User: The target is a JAB domain-containing protein from Bacillales, possibly just one domain of it, and the starting design is a 90-residue minibinder.

Target sequence: MIPIVRVTLKPENYIMQNENYIFGCEEAAPIFIEEISECAREVISMICLNAQNEILNYSVISLGKVDKVSVDYNVLLTTALLSCAKFIIIGHNHPSNNLKPSQVDIDTTKNIGKLCKIVDVELLDSLIVTPEKKWLSIRSYIKNKGDKFNV

Starting design: SVIPEALRAPLDKLPKKFNRKSEAEQQAFVDTIFAAIDEFGAPIIIIILLGIVASSAKYARETARRLEERGNPEYAPFIAQAREFAEANS

Structure prediction before any mutation:
């Protein structure tokens, strides 16, 4: 007996949201704040967008500390491809309320951007959110230090 | 096939973009993907490469050779798929 299977995206739940479009961090931040800012553990999640910047979905990518070993690049790329995403935005929380990105946060962001370019997907930004409902754009942080976000 | 059926449609435009590149650009792109395979170790990256080179005997053979050179037993099914693509397009 040979199973016939299909790989698909199945909605697990829904986010109540009035805005359908995300062009950058300001539209994305409220979503990440609502969904993960108060998590006791670090959570990495992703918003997929089409070529018109319309929101396709929101998904949790990894549970645990943001680093090279903890980010599930298979889940990230598979989800983006199955979504037919043109753009993504990622976000993670800092339970400590510290908004400052670590060097690992910065390196992980750049690595995700590099991988996305291989599959013709653009990483628009990576956000940090805190229990105090504050947020930081890693793209802006990198640019303010004179570095490039997209290479 | 090591390429999941669900990923064929999303991957479809990547071979078209690859085939429009110059030979020098194609080689640089393959080199970039191999650097990513080595850095991240995520099997999805190898699957993406196989989808891109599926209709190119030249790059399918190069993919098989470079995966085999790495000596990772987990690459065996990907090497076999790349050789199949190379033979199919010869």
């Amino acid at each position: 007996m040979i199973p016939i299977v299909r790989v698909t995206l199945k909605p697990e739940n829904y986010i109540m949201q009035n805005e359908n479009y995300i062009f950058g961090c300001e539209e994305a931040a409220p979503i990440f704040i609502e969904e993960i800012s108060e998590c006791a553990r670090e959570v990495i999640s992703m918003i997929c967008l089409n070529a018109q910047n319309e929101i396709l979905n929101y998904s949790v990518i990894s549970l645990g500390k943001v680093d090279k070993v903890s980010v599930d690049y298979n889940v990230l790329l598979t989800t983006a491809l199955l979504s037919c995403a043109k753009f993504i935005i990622i976000g993670h929380n800092h339970p400590s309320n510290n908004l400052k990105p670590s060097q690992v946060d910065i390196d992980t962001t750049k690595n995700i951007g590099k991988l996305c370019k291989i599959v013709d997907v653009e990483l628009l930004d990576s956000l940090i959110v805190t229990p105090e409902k504050k947020w930081l754009s890693i793209r802006s942080y990198i640019k303010n230090k004179g570095d490039k976000f997209n290479v | 096939s090591v390429i999941p059926e669900a990923l064929r449609a999303p991957l479809d435009k990547l071979p078209k973009k690859f085939n429009r590149k110059s030979e020098a650009e194609q080689q640089a792109f393959v080199d970039t993907i191999f650097a990513a395979i080595d850095e991240f170790g995520a099997p999805i990256i190898i699957i993406i490469l196989l989808g891109i080179v599926a209709s190119s005997a030249k790059y399918a053979r190069e993919t098989a050779r470079r995966l085999e050179e790495r000596g990772n037993p987990e690459y065996a099914p990907f090497i076999a798929q790349a050789r199949e693509f190379a033979e199919a397009n010869s």

What is the site like?

Reply: It is mostly helical and largely nonpolar. One stretch of the target supplies Y73, N74, L77, T78, L81 and L82, and another supplies N111, K114, L115, I118 and V119. Loops add V7, K68 and D120. The binder meets this surface with helices 1, 2 and 3. Every structure and binding effect discussed here is computed, not measured.

User: Each mutant is compared with the parent, meaning the best design so far. What does P43->F do?

Reply: Predicted binding is essentially unchanged, so the parent stays. P43, in binder helix 3, only grazes target N74. F43 makes a backbone hydrogen bond to that residue, but its ring finds no steady contact, which may be why the extra bulk earns nothing.

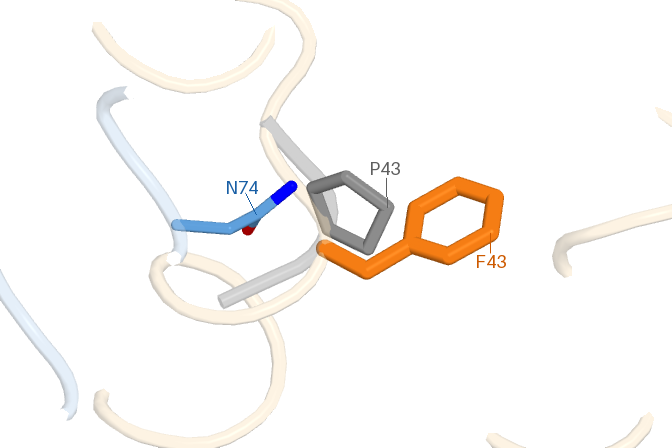
P43->F beside target N74, with the old side chain in gray, the new one in orange and the target's residues in blue. Only one of the repeated predictions is pictured each time, with dashes for its possible hydrogen bonds; the description keeps to bonds found in a majority of the models.

User: And L11->K, in helix 1?

Reply: The modelled interaction gets much weaker, and the edit is dropped. The binder's L11 rests against target L81, whereas the lysine mutant has no reliable docked structure. A charged side chain is probably a poor neighbor for this nonpolar patch, though there are no new contacts to check that against.

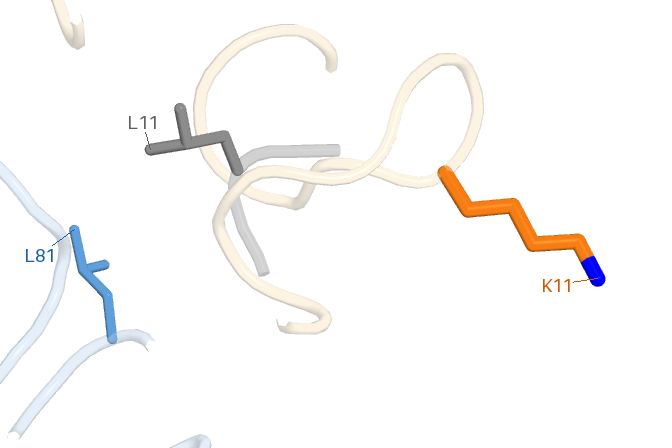
L11->K laid onto the parent's pose, with target L81.

User: What about P10->K, next door?

Reply: This edit is predicted to weaken binding sharply and is also set aside. Binder P10 lies against the same target L81, and with lysine the complex again has no dependable placement. A compact nonpolar ring gives way to a long, charged chain that would likely be costly to bury.

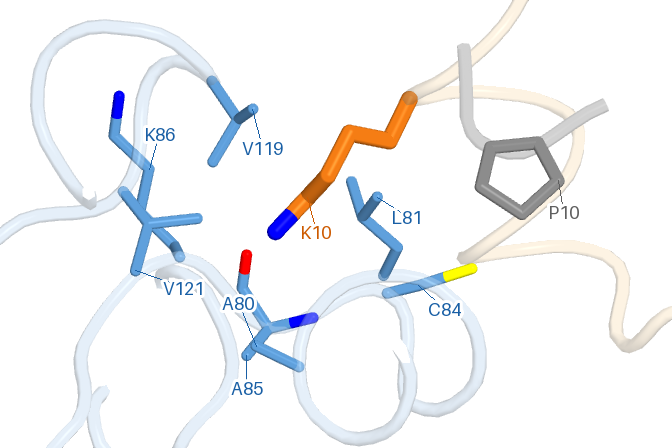
P10->K laid onto the parent's pose, with target residues including A80, L81, C84 and V119.

User: How does P10->I compare?

Reply: It weakens predicted binding too, though less severely, so proline stays. I10 still touches target L81, but the binder's L7 loses its own contact with that leucine. Being nonpolar is evidently not enough here, and proline's compact shape may let its neighbors settle against the target.

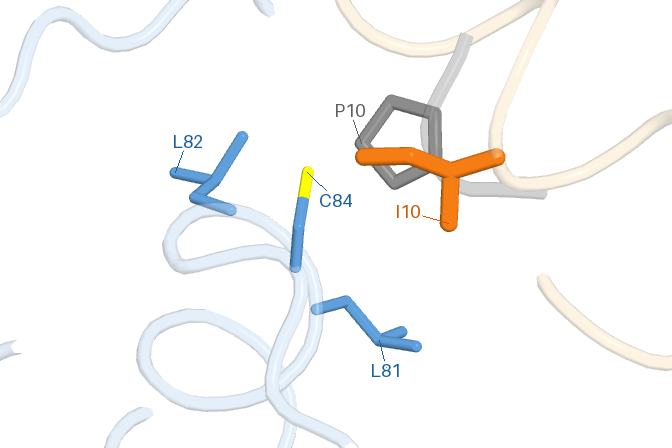
P10->I with target L81, L82 and C84.

User: What happens with I45->L, in helix 3?

Reply: The modelled interaction gets stronger, and this mutant becomes the parent. I45 touches target L115, while L45 reaches both L115 and L77. In helix 2, the binder's F29 also gains a contact with target I118. Leucine is the same size as isoleucine but branches farther from the backbone, which plausibly helps it bridge the two target leucines.

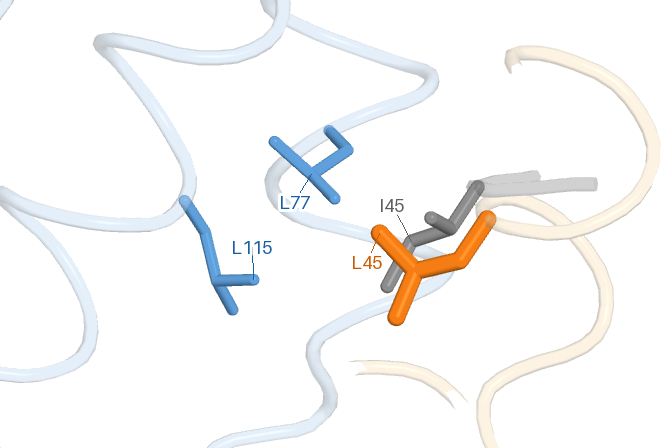
I45->L with target L77 and L115.

User: And L45->G at that position?

Reply: A large loss of binding is predicted, so L45 is kept. Glycine removes the side chain spanning target L77 and L115, and no trustworthy bound arrangement emerges. It probably leaves a hollow in the interface, and its flexibility may loosen helix 3 as well.

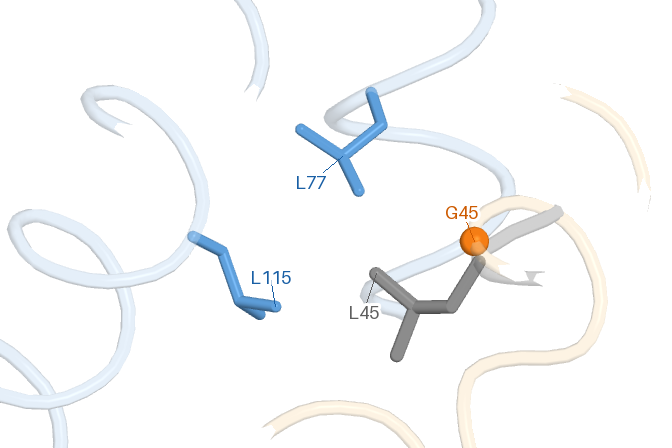
L45->G with target L77 and L115.

User: What does P15->N do in helix 1?

Reply: It is predicted to strengthen binding greatly and is carried forward, so the parent now has I45->L/P15->N. Neither proline nor asparagine at this position keeps a contact with the target. Elsewhere, binder E39 comes to lie against target K68 and forms a salt bridge with it, while binder L11 loses touch with target L81.

The effect therefore looks indirect. Removing a proline may relax the helix and adjust how the binder sits, but the contacts alone do not account for so large a gain.

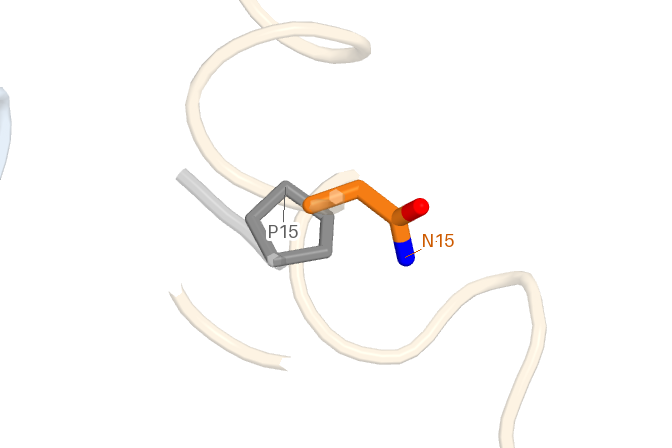
P15->N, with no target residue close enough to be drawn.

User: What about I48->T, in helix 3?

Reply: The modelled interaction is about as strong as before, and the parent is unchanged. I48 sits against target L77, L81 and V119, whereas the smaller T48 merely brushes L81, I118 and V119. Meanwhile, binder I44 picks up target T78 and L81. That neighbor may make up for what the threonine gives away.

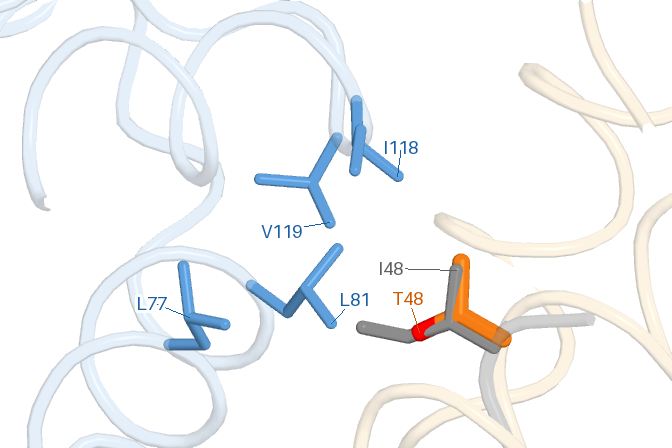
I48->T with target L77, L81, I118 and V119.

User: And I48->R?

Reply: Predicted binding falls steeply, so isoleucine remains. R48 touches target V119, hydrogen bonds to its backbone and forms a salt bridge with D120. The binder's A42 also gains target Y73 and N74, and its P43 gains N74.

However, position 48 no longer covers target L77 or L81, and binder P10 comes off L81 too. Since threonine is tolerated, the likely trouble is arginine's length and charge beside a nonpolar patch, which the new polar bonds do not offset.

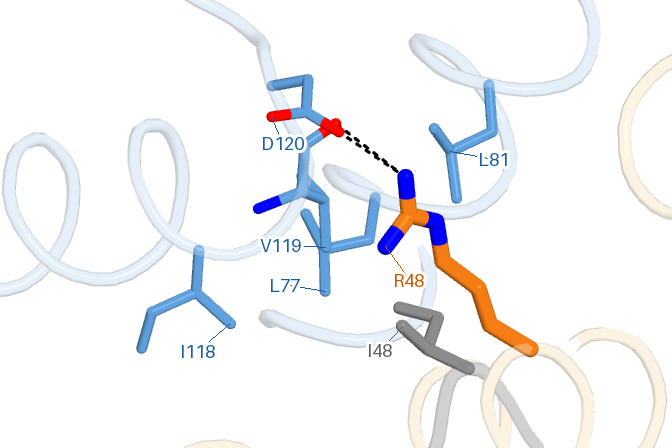
I48->R with target L77, L81, I118, V119 and D120.

User: How does L7->W fare, in helix 1?

Reply: The modelled interaction becomes far weaker, and the edit is not kept. Binder L7 nestles against target L81 and L82, but W7 meets T78 instead. The binder's L45 loses target L77, although its T32 gains I118 and its I44 gains T78. The broad ring seems unable to take leucine's place, shifting the fit well beyond its own position.

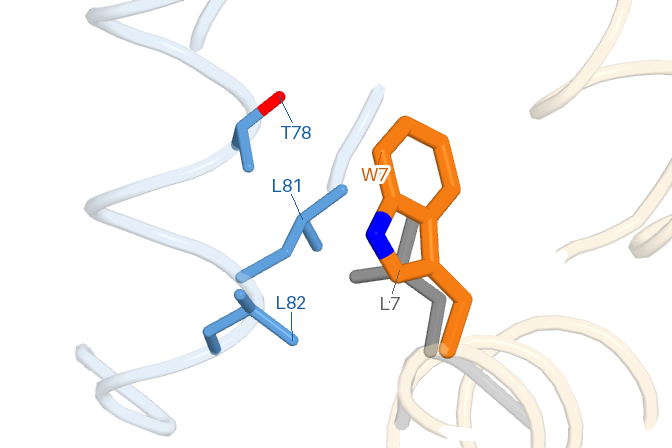
L7->W with target T78, L81 and L82.

User: What about L14->M, farther along that helix?

Reply: Binding is predicted to weaken, so the parent keeps L14. Both side chains touch target V119, and the mutant even adds a contact between binder T32 and target I118. The contacts do not explain the decline. One possibility is that flexible methionine pays more to hold a position that branched leucine adopts readily.

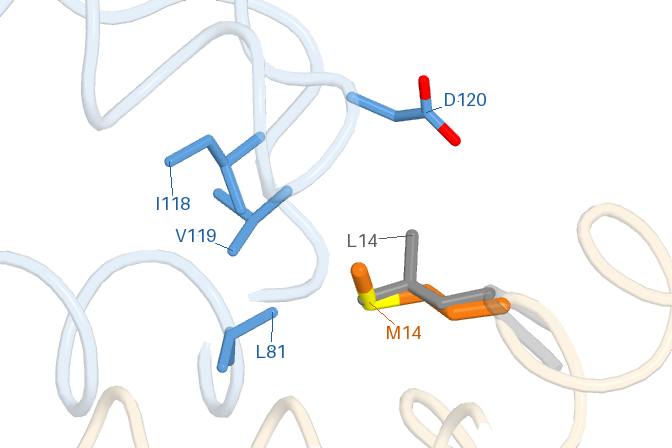
L14->M with target L81, I118, V119 and D120.

User: What does F40->L do in helix 2?

Reply: It makes the modelled interaction weaker and is left behind. Binder F40 lies among target K68, Y73, N111 and L115. Leucine keeps K68, Y73 and L115 but falls short of N111, and the neighboring binder E39 loses its salt bridge to K68. The aromatic ring probably fills this space better and helps position that glutamate.

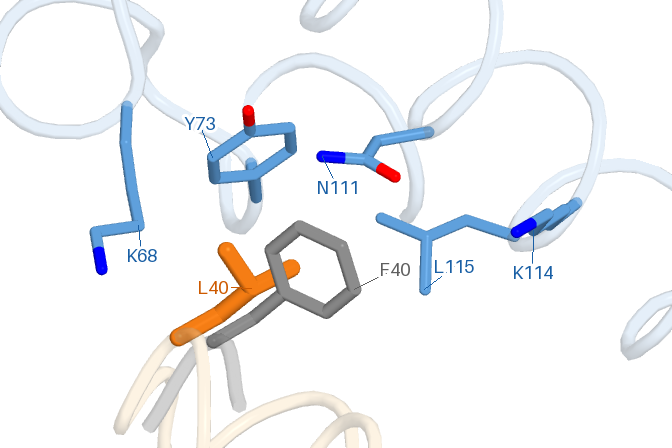
F40->L with target K68, Y73, N111, K114 and L115.

User: And A36->V, a turn earlier?

Reply: Here the prediction is weaker binding, so alanine stays. Binder A36 only skims target L115 and I118, while valine presses against both and against K114. Yet binder E39 no longer rests against target K68. Valine may hold helix 2 slightly away from the target, and it is also less suited to a helix than alanine, so added contact need not mean a better fit.

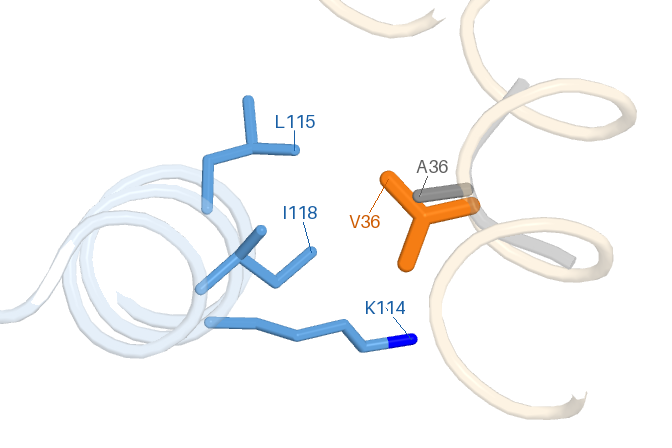
A36->V with target K114, L115 and I118.

User: What happens with F40->A?

Reply: The modelled interaction gets weaker, and F40 is retained. Alanine keeps target Y73 but gives up K68, N111 and L115, and binder E39 stops lying against K68. Both smaller replacements thus disturb the same neighboring pair, supporting the idea that the ring organizes this end of the interface.

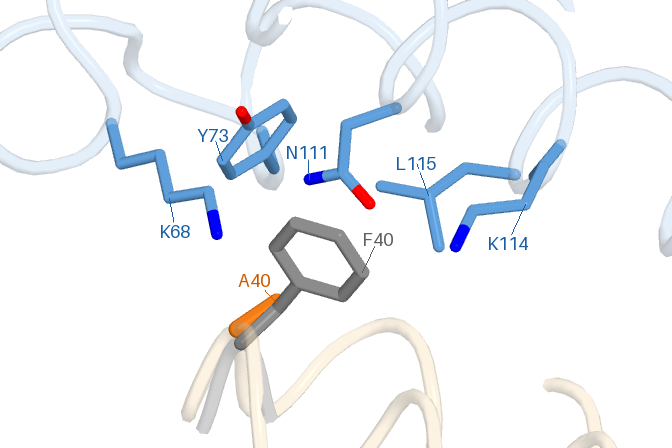
F40->A with target K68, Y73, N111, K114 and L115.

User: How about L45->F?

Reply: This is predicted to weaken binding substantially, leaving the parent as it is. F45 keeps leucine's contacts with target L77 and L115 and adds Y73, while binder T32 gains target I118. But the binder's K17 and E39 no longer nestle against target D120 and K68, respectively. The ring may act as a wedge that loosens the edges of the interface. Taken with glycine and isoleucine, it suggests that both size and shape matter here.

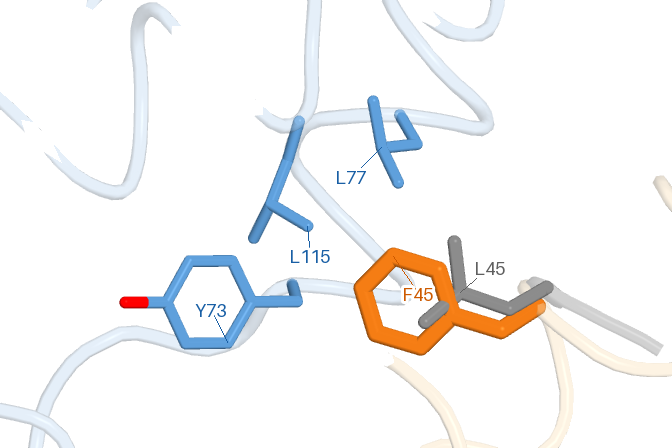
L45->F with target Y73, L77 and L115.

User: And P43->D?

Reply: Predicted binding hardly moves, and proline stays. Where binder P43 just grazes target N74, D43 makes a backbone hydrogen bond to it, as phenylalanine does. With such different side chains giving the same result, this position appears to have little say in binding.

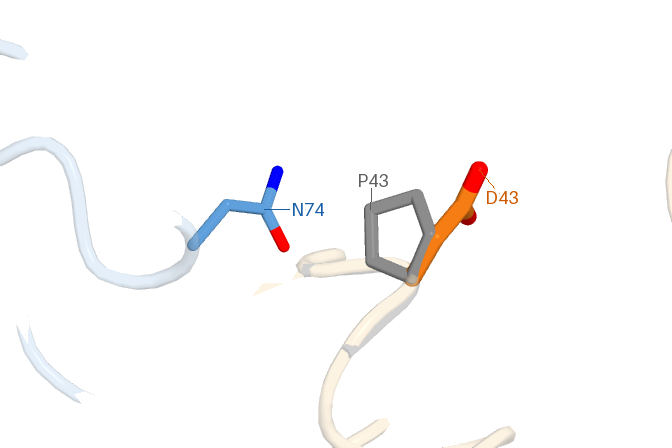
P43->D with target N74.

User: Which design comes out best overall?

Reply: It is the one carrying I45->L/P15->N. Its predicted binding is much stronger than the starting design's, and its interface is modelled with confidence.

Final design: SVIPEALRAPLDKLNKKFNRKSEAEQQAFVDTIFAAIDEFGAPILIIILLGIVASSAKYARETARRLEERGNPEYAPFIAQAREFAEANS

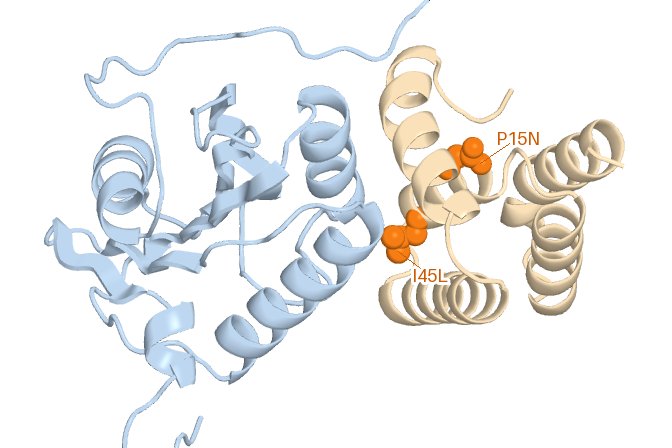
The final complex, with the target in pale blue, the binder in pale orange and the side chains changed by I45->L/P15->N as orange spheres.

User: So what does this target want from a binder?

Reply: The predictions favor closely fitted nonpolar side chains over the target's L77, L81, L82, L115, I118 and V119. On the binder, that means leucine at 7 and 14, proline at 10, and above all leucine at 45, bridging target L77 and L115. They also favor the aromatic F40 beside target Y73, a small alanine at 36, and asparagine over proline at 15, away from the interface. Position 48 accepts isoleucine or threonine, and 43 tolerates varied side chains.

Binder F29 and I33 cover target I118, and I44 meets N74 and L77. Charged pairs sit at the edges, binder K17 with target D120 and binder E39 with target K68 and K114, though none of these binder residues is tested by an edit of its own.

The predictions argue against long, positively charged side chains at binder positions 10, 11 and 48, bulky rings at 7 and 45, and shrinking 40 or 45. They reward a new contact less reliably than they reward preserving the fit around it.